# Mutating an antibody Fv against the molybdopterin synthase sulfur carrier subunit

The target, molybdopterin synthase sulfur carrier subunit from Eubacteriales: MSGGGCMVTVKIFGVARLRAGTGTFRCDENEVKNIDGLLNRIPNTTRKEAKDLVVLVNGNPAGRHRSLKDGDEVALLAPAGGG

The starting heavy (HC) and light (LC) chains, each numbered sequentially: VH: QVQLQQSGAELVKPGASVKLSCKASGYTDDYNYIYWVKQRPGQGLEWIGEIDLDDGDTNFNEKFKSKATLTVDKSSSTAYMQLSSLTSEDSAVYYCTRADDGGYWGQGTLVTVSA VL: DIQMTQSPASLSVSVGETVTITCRASENIYDSLAWYQQKQGKSPQLLVYAASNLADGVPSRFSGSGSGTQYSLKINSLQSEDFGSYYCQHRVNDSLTFGGGTKLEIK

Backbone model:
Amino acid sequence: MSGGGCMVTVKIFGVARLRAGTGTFRCDENEVKNIDGLLNRIPNTTRKEAKDLVVLVNGNPAGRHRSLKDGDEVALLAPAGGG
Amino acid sequence: QVQLQQSGAELVKPGASVKLSCKASGYTDDYNYIYWVKQRPGQGLEWIGEIDLDDGDTNFNEKFKSKATLTVDKSSSTAYMQLSSLTSEDSAVYYCTRADDGGYWGQGTLVTVSA
Amino acid sequence: DIQMTQSPASLSVSVGETVTITCRASENIYDSLAWYQQKQGKSPQLLVYAASNLADGVPSRFSGSGSGTQYSLKINSLQSEDFGSYYCQHRVNDSLTFGGGTKLEIK
């Protein structure tokens, strides 16, 4: 009985995917109101690490206060390193 | 349920500072930021900045960077905003709020700057 | 920097009329837009989130619509308790910029 009808799909790329241990997961939109809430749900990832990720919603850049709706697809990318 | 309780009205002299508080209670969801909003009499809403209640991270409207200082006491879930070098233009109601779909706002704090 | 332009600045209307308030963004805000009602002497109250979703307890005579850079709040069959000020707000990035507001006065 996982997730019902209010789901946000999250895809994780690059080194962030390796850290998370998965390339995808889903969040219940009723429990995760916006991107800020989503950043607390990434597997094996601290909030500090999550706040460094580049976030795209449905292919477009998004900030922390962006509202999430059922069916949204979130992409999380490691930032281009200065390294 | 989240509730935001703000400190009481302030009557202060020009040039002074004031420190406003916003206590969050019933904080059970994943949202961490408290957002501050200014409203002068008869005017619209103007965002000031925000603070993360968990780690104290801040983000400001550039207009308010030198006017407002945001801090947090994590143990009491209380955000603070200090307004410095007050002038009559700082006379306003100040709200704290969470920018989420629950629509949680504090009741507002009236600051009156009067010689 | 996303600028929000709200119109009209004020309206005088009669009970029973239909009102439309618009909000234009300087760039695409991807439906990440909220509408608030503020009655005299009160905190703002959320009416609409994500452009078209009514907040809990909001009467169905309110509706939000739009996409891209242009959004509207519609009030059908206006009631005496609807007077006050209305604000749009984008939530697409890390700042929460409000429109300039619309003061709705009942004739």

Every structure and binding outcome here is a prediction, with no experimental measurement behind it.

## Round 1: HC A99M + LC S32G

As a result of HC A99M + LC S32G, predicted affinity drops. HC Ala99 in CDR-H3 makes a backbone hydrogen bond to the target's Asn34, which methionine only grazes. In CDR-L1, glycine lacks the hydroxyl that LC Ser32 offers to the target's Ser67 backbone. Either loss could matter, and the starting design remains the running best.

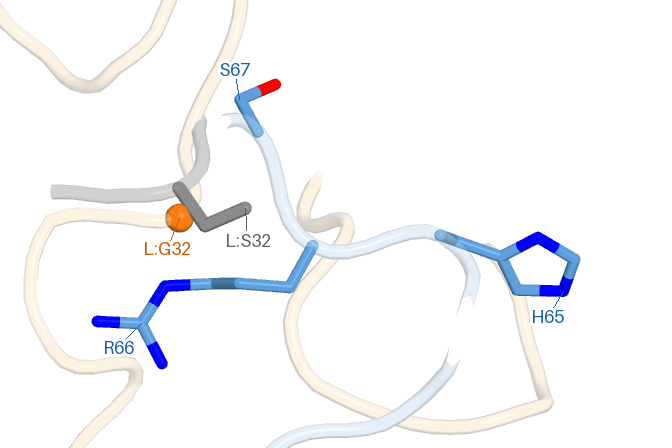
LC S32G beside target His65, Arg66 and Ser67, with the old side chain in gray, the new in orange and target residues in blue. Throughout, dashed lines are the polar contacts of just the one model drawn; the description keeps to bonds found in a majority of the models.

## Round 2: HC D30Y + HC Y33V + LC V92P

With HC D30Y + HC Y33V + LC V92P, the modelled hold loosens sharply, and no reliable pose emerges. The mutations remove HC Asp30's salt bridge to target Arg41 and HC Tyr33's hydrogen bonds to target Lys51 and Arg64. Proline also constrains LC 92, whose backbone bonds to target Gly63. Their effects cannot be separated.

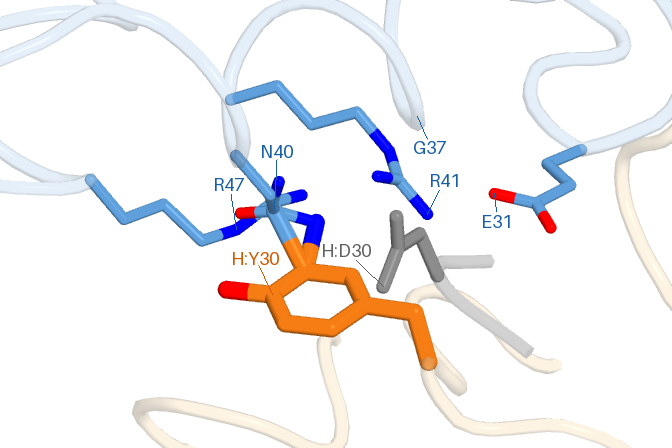
HC D30Y with target Glu31, Gly37, Asn40, Arg41 and Arg47.

## Round 3: HC D52K + HC D101F + LC Y30L

Next comes HC D52K + HC D101F + LC Y30L. Predicted binding declines steeply, leaving the pose uncertain. HC Asp52 in CDR-H2 pairs with the target's Arg47 and Lys51, so lysine plausibly brings repulsion. But HC Asp101's hydrogen bond to target Ser67 and LC Tyr30's ring against target Asn60 and Arg66 are given up too.

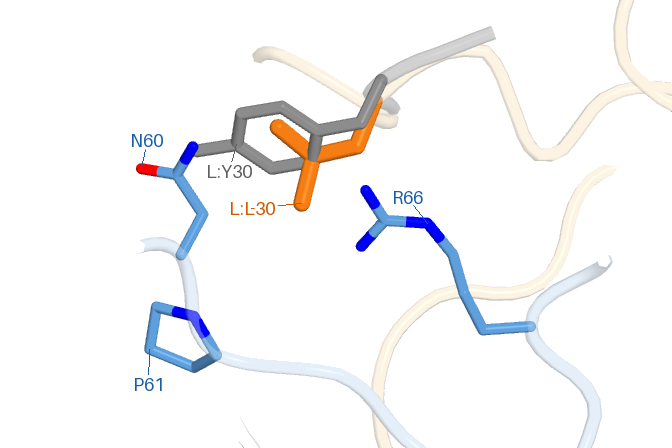
LC Y30L, overlaid on the earlier pose, with target Asn60, Pro61 and Arg66.

## Round 4: HC D30T + LC V92G

HC D30T + LC V92G brings a gain in predicted affinity and becomes the running best. HC Thr30 keeps the backbone bond to target Asn40 but gives up the Arg41 salt bridge. LC Gly92 loses its bond to target Gly63, whose backbone now bonds to LC Asn93 instead.

Elsewhere, HC Asp100 bonds to target Asn34 and LC Tyr49 meets target Lys33, while HC Asp101 releases target Ser67. Glycine's flexibility may help CDR-L3 settle, though neither mutation is tested alone.

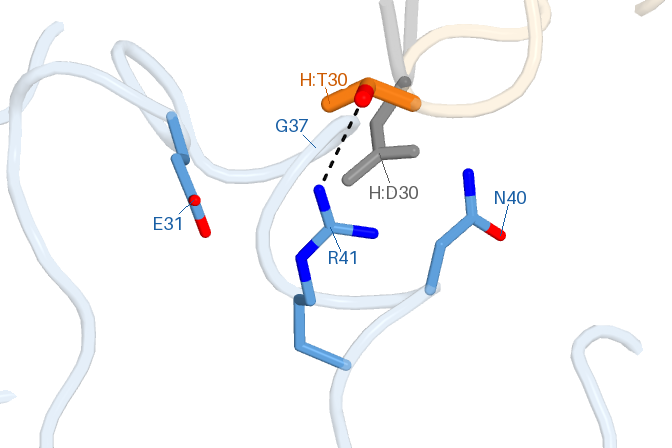
HC D30T with target Glu31, Gly37, Asn40 and Arg41.

## Round 5: HC D57S + LC D31S + LC S32T

With HC D57S + LC D31S + LC S32T, the predicted grip loosens. HC 57 trades its salt bridge to target Lys51 for a hydrogen bond, and LC 31 loses its salt bridge to target Lys69. LC Thr32 still rests against target Arg66 but drops the bond to Ser67's backbone. Removing acids from beside these lysines is a plausible cost.

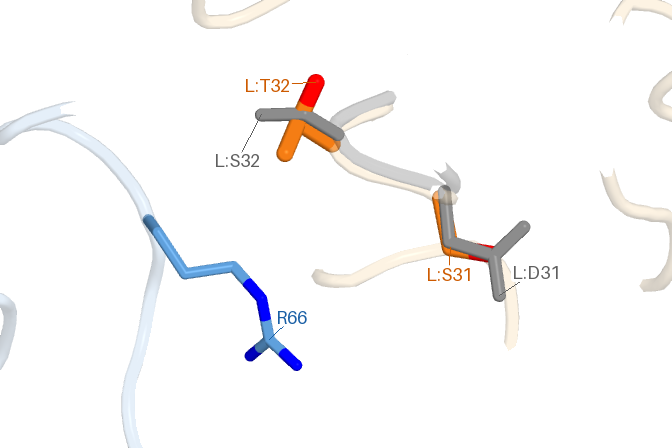
LC S32T and LC D31S near target Arg66, with the old binder overlaid on the new pose.

## Round 6: HC D100Y + HC D101L + LC N93P

The binder receives HC D100Y + HC D101L + LC N93P. The outcome is a large predicted decline, with no dependable pose. The CDR-H3 aspartates, which contact the target's Asn34 and Lys33, give way to bulkier, uncharged residues. Proline replaces LC Asn93, which lies against target Ala62 and bonds to Gly63. Lost polarity and a stiffer loop are both suspects.

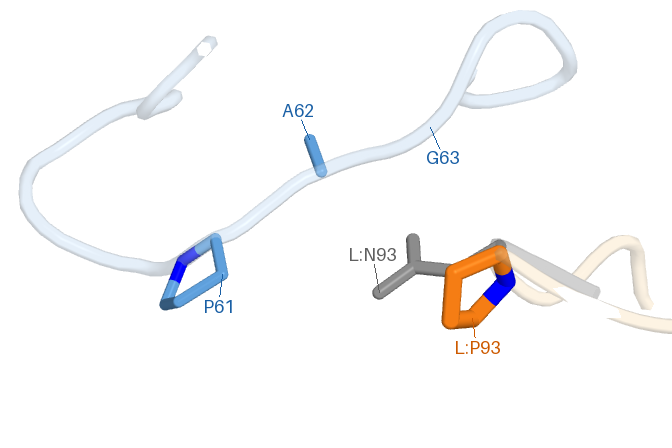
LC N93P, overlaid on the earlier pose, with target Pro61, Ala62 and Gly63.

## Round 7: HC T30Y

After HC T30Y, predicted affinity is neither gained nor lost to any clear degree. Tyrosine keeps the backbone bond to target Asn40 and adds packing and a hydrogen bond with Arg41. The extra contact earns nothing evident, so this CDR-H1 position seems tolerant, and threonine stays. Tyrosine here is also unlikely to explain round 2 by itself.

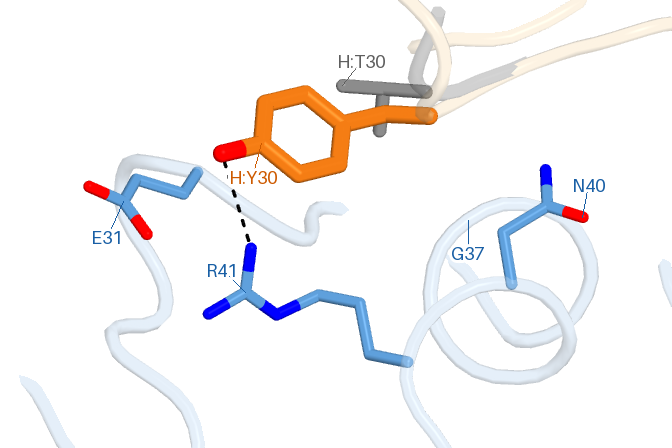
HC T30Y with target Glu31, Gly37, Asn40 and Arg41.

## Round 8: LC R91D

With LC R91D, the modelled hold tightens, giving a new running best. Like the arginine, this CDR-L3 aspartate lies against target His65, but it adds a backbone bond to Arg66 and a hydrogen bond to Ser67. LC Gly92 bonds to target Gly63, although LC Asp31's salt bridge to target Lys69 disappears. A short acid probably suits this arginine-bearing target loop better than another long, positive side chain.

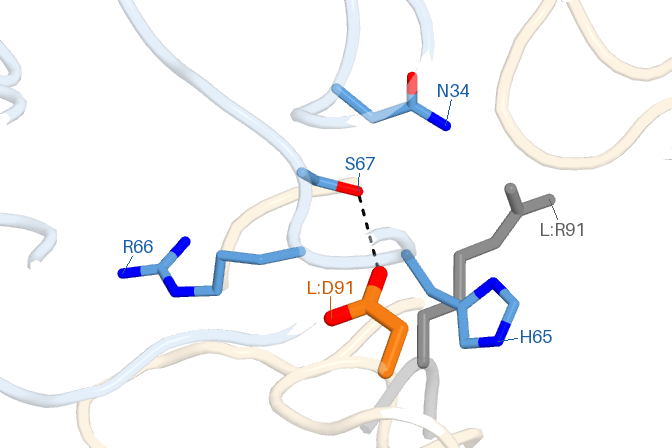
LC R91D with target Asn34, His65, Arg66 and Ser67.

## Round 9: HC Y33E

HC Y33E is introduced, and predicted binding stays about level. Glutamate replaces tyrosine's hydrogen bonds to target Lys51 and Arg64 with salt bridges to Arg47 and Arg64. It also sits close to the target's negative Asp36, so attraction and repulsion may cancel. The running best keeps tyrosine, though the ring appears dispensable.

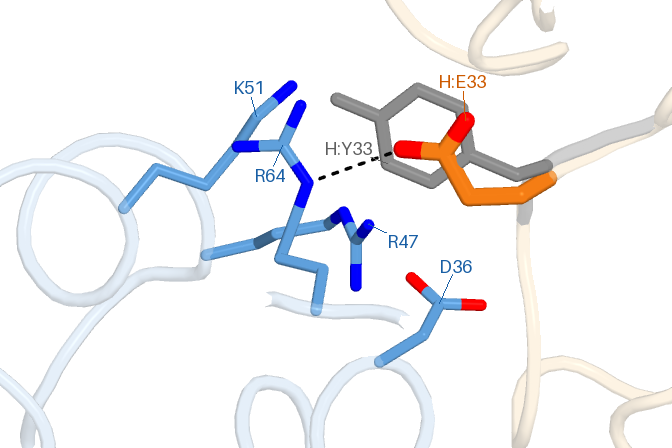
HC Y33E with target Asp36, Arg47, Lys51 and Arg64.

## Round 10: LC D94R

As a result of LC D94R, much predicted affinity is lost. LC Asp94 in CDR-L3 engages target Arg64 through packing, a salt bridge and a hydrogen bond to its backbone. Arginine gives these up and sets one positive charge beside another, a likely reason for the drop.

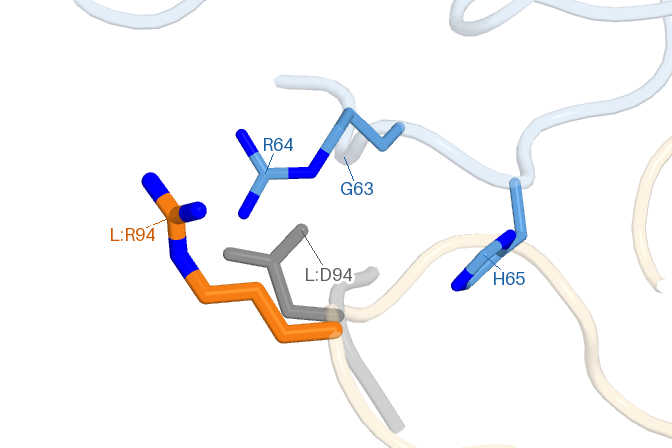
LC D94R with target Gly63, Arg64 and His65.

## Round 11: HC D100Y + LC N93P

With HC D100Y + LC N93P, the predicted hold loosens greatly. Both original residues only brush the target in the running best. HC Tyr100 now leans on target Lys33, and LC Pro93 makes little contact. Meanwhile, backbone bonds from LC Tyr30 and LC Asp91 to target Arg66 are lost, though LC Asp91 finds other contacts. Proline may distort CDR-L3, but these mutations are never tested apart.

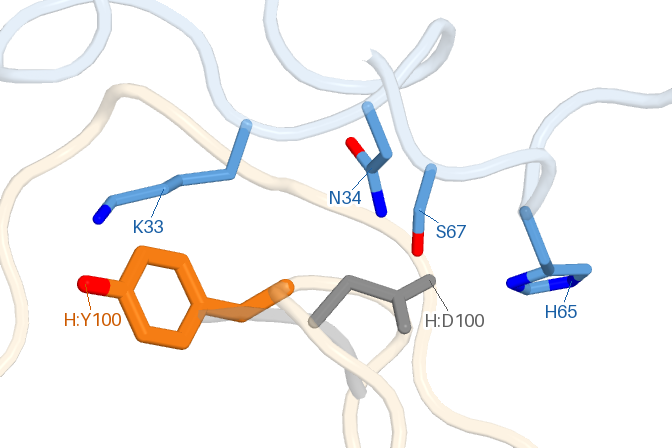
HC D100Y with target Lys33, Asn34, His65 and Ser67.

## Round 12: HC E50R

The next mutation is HC E50R. Predicted binding falls steeply, and no convincing pose is found. HC Glu50 in CDR-H2 forms a salt bridge with target Arg64 and a hydrogen bond with His65. Arginine there probably repels Arg64 and crowds the site.

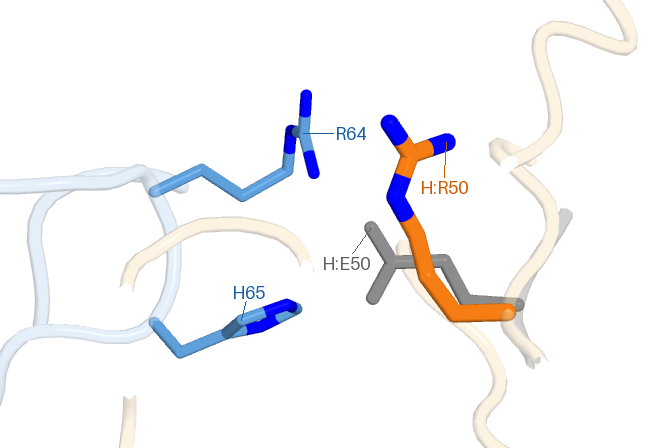
HC E50R, overlaid on the earlier pose, with target Arg64 and His65.

## Round 13: LC N93V + LC D94Q

LC N93V + LC D94Q lowers predicted affinity. LC Val93 fits against target Ala62 and Gly63 more closely than asparagine does, but LC Gln94 finds no lasting contact to replace aspartate's hold on target Arg64. LC Asp91 and LC Gly92 also lose hydrogen bonds to that loop. Alongside round 10, this suggests that LC 94 benefits from an acid, although valine may share the blame.

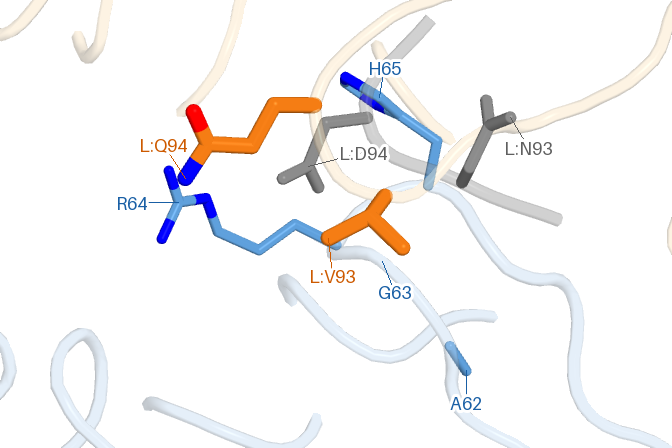
LC N93V and LC D94Q with target Ala62, Gly63, Arg64 and His65.

## Round 14: HC N59W

With HC N59W, the computed hold loosens markedly. The CDR-H2 asparagine hardly reaches target Arg64, whereas tryptophan packs against it, and LC Ser32 gains a hydrogen bond to target Arg66. These contacts do not explain the decline.

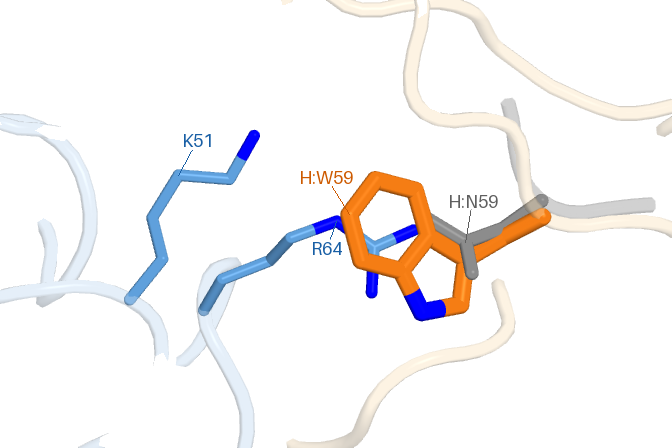
HC N59W with target Lys51 and Arg64.

## Round 15: HC Y31F + HC Y33Q + HC Y35L

CDR-H1 takes HC Y31F + HC Y33Q + HC Y35L. The outcome is a predicted improvement and a new running best. HC Phe31 abandons tyrosine's bonds to the target's Glu31 and Lys33 backbone, along with its packing there, and just grazes Asn40. HC Leu35 keeps only faint contact with target His65. HC Gln33 leaves target Lys51 and Arg64 but packs against Asp36 and hydrogen-bonds to it.

A neutral amide can partner Asp36 without the repulsion suspected for glutamate. Still, the overall loss of contacts does not account for the gain, and no single mutation can be credited.

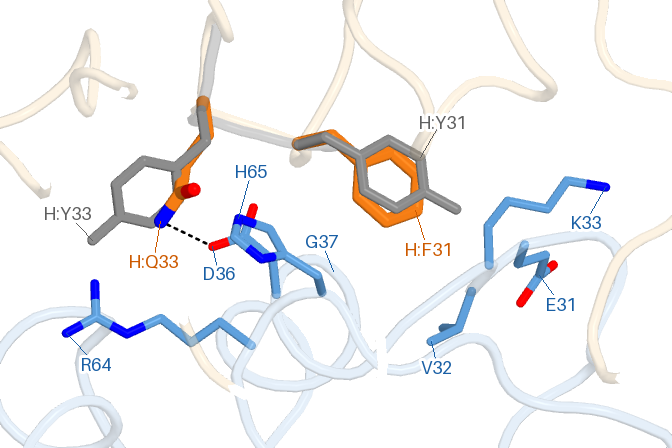
HC Y31F and HC Y33Q with target Glu31, Val32, Lys33, Asp36, Gly37, Arg64 and His65.

## Round 16: LC L96T

As a result of LC L96T, predicted affinity plunges and the pose becomes unreliable. LC Leu96 in CDR-L3 supplies a nonpolar surface for the ring of target His65. Shorter, more polar threonine probably leaves that ring poorly supported, so leucine stays.

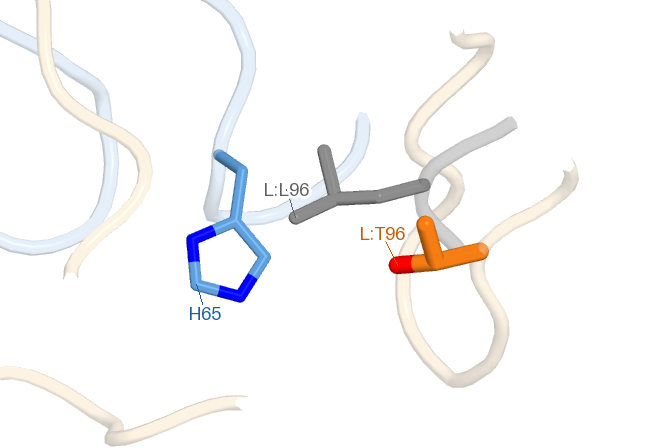
LC L96T with target His65.

## What this target wants from a binder

The best design comes from round 15 and is predicted to bind far better than the start, with a confidently modelled interface. It carries HC D30T + HC Y31F + HC Y33Q + HC Y35L + LC R91D + LC V92G.

Its sequence: VH: QVQLQQSGAELVKPGASVKLSCKASGYTDTFNQILWVKQRPGQGLEWIGEIDLDDGDTNFNEKFKSKATLTVDKSSSTAYMQLSSLTSEDSAVYYCTRADDGGYWGQGTLVTVSA VL: DIQMTQSPASLSVSVGETVTITCRASENIYDSLAWYQQKQGKSPQLLVYAASNLADGVPSRFSGSGSGTQYSLKINSLQSEDFGSYYCQHDGNDSLTFGGGTKLEIK

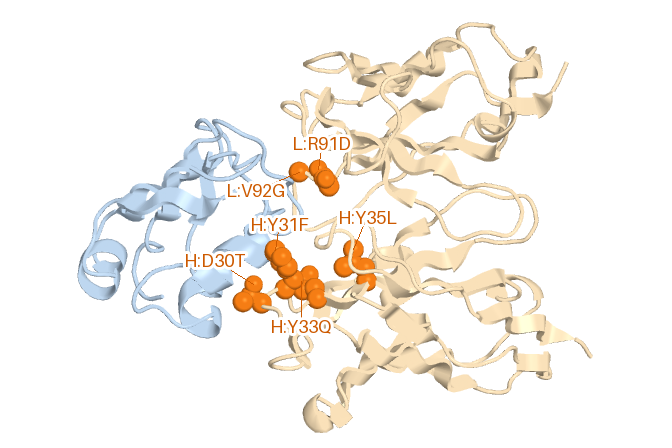
The final complex, with the target in pale blue, the binder in pale orange and side chains that differ from the start as orange spheres.

The predictions favor a close fit to the target's loop from Gly63 to Ser67. That means an acid at LC 94 facing Arg64, and glutamate at HC 50 and leucine at LC 96 against His65. Aspartate at LC 91 bonds to Arg66 and Ser67, while glycine at LC 92 meets Gly63 backbone to backbone. LC Tyr30, LC Ser32 and framework LC Tyr49 pack along the same loop.

On the target's helices, the favored design sets HC Asp52, HC Asp55 and HC Asp57 against Lys51, with HC Asp52 also reaching Arg47. The neutral amides of HC Asn32 and HC Gln33 bond to target Asn40 and Asp36, and HC 30 is forgiving.

The predictions argue against arginine at HC 50, LC 91 or LC 94, tryptophan at HC 59 and threonine at LC 96. Lysine at HC 52, tyrosine at HC 100 and prolines at LC 92 or LC 93 are also suspect, though tested only in combinations. Overall, they favor matched charges and a well-seated CDR-L3 over simply adding contacts.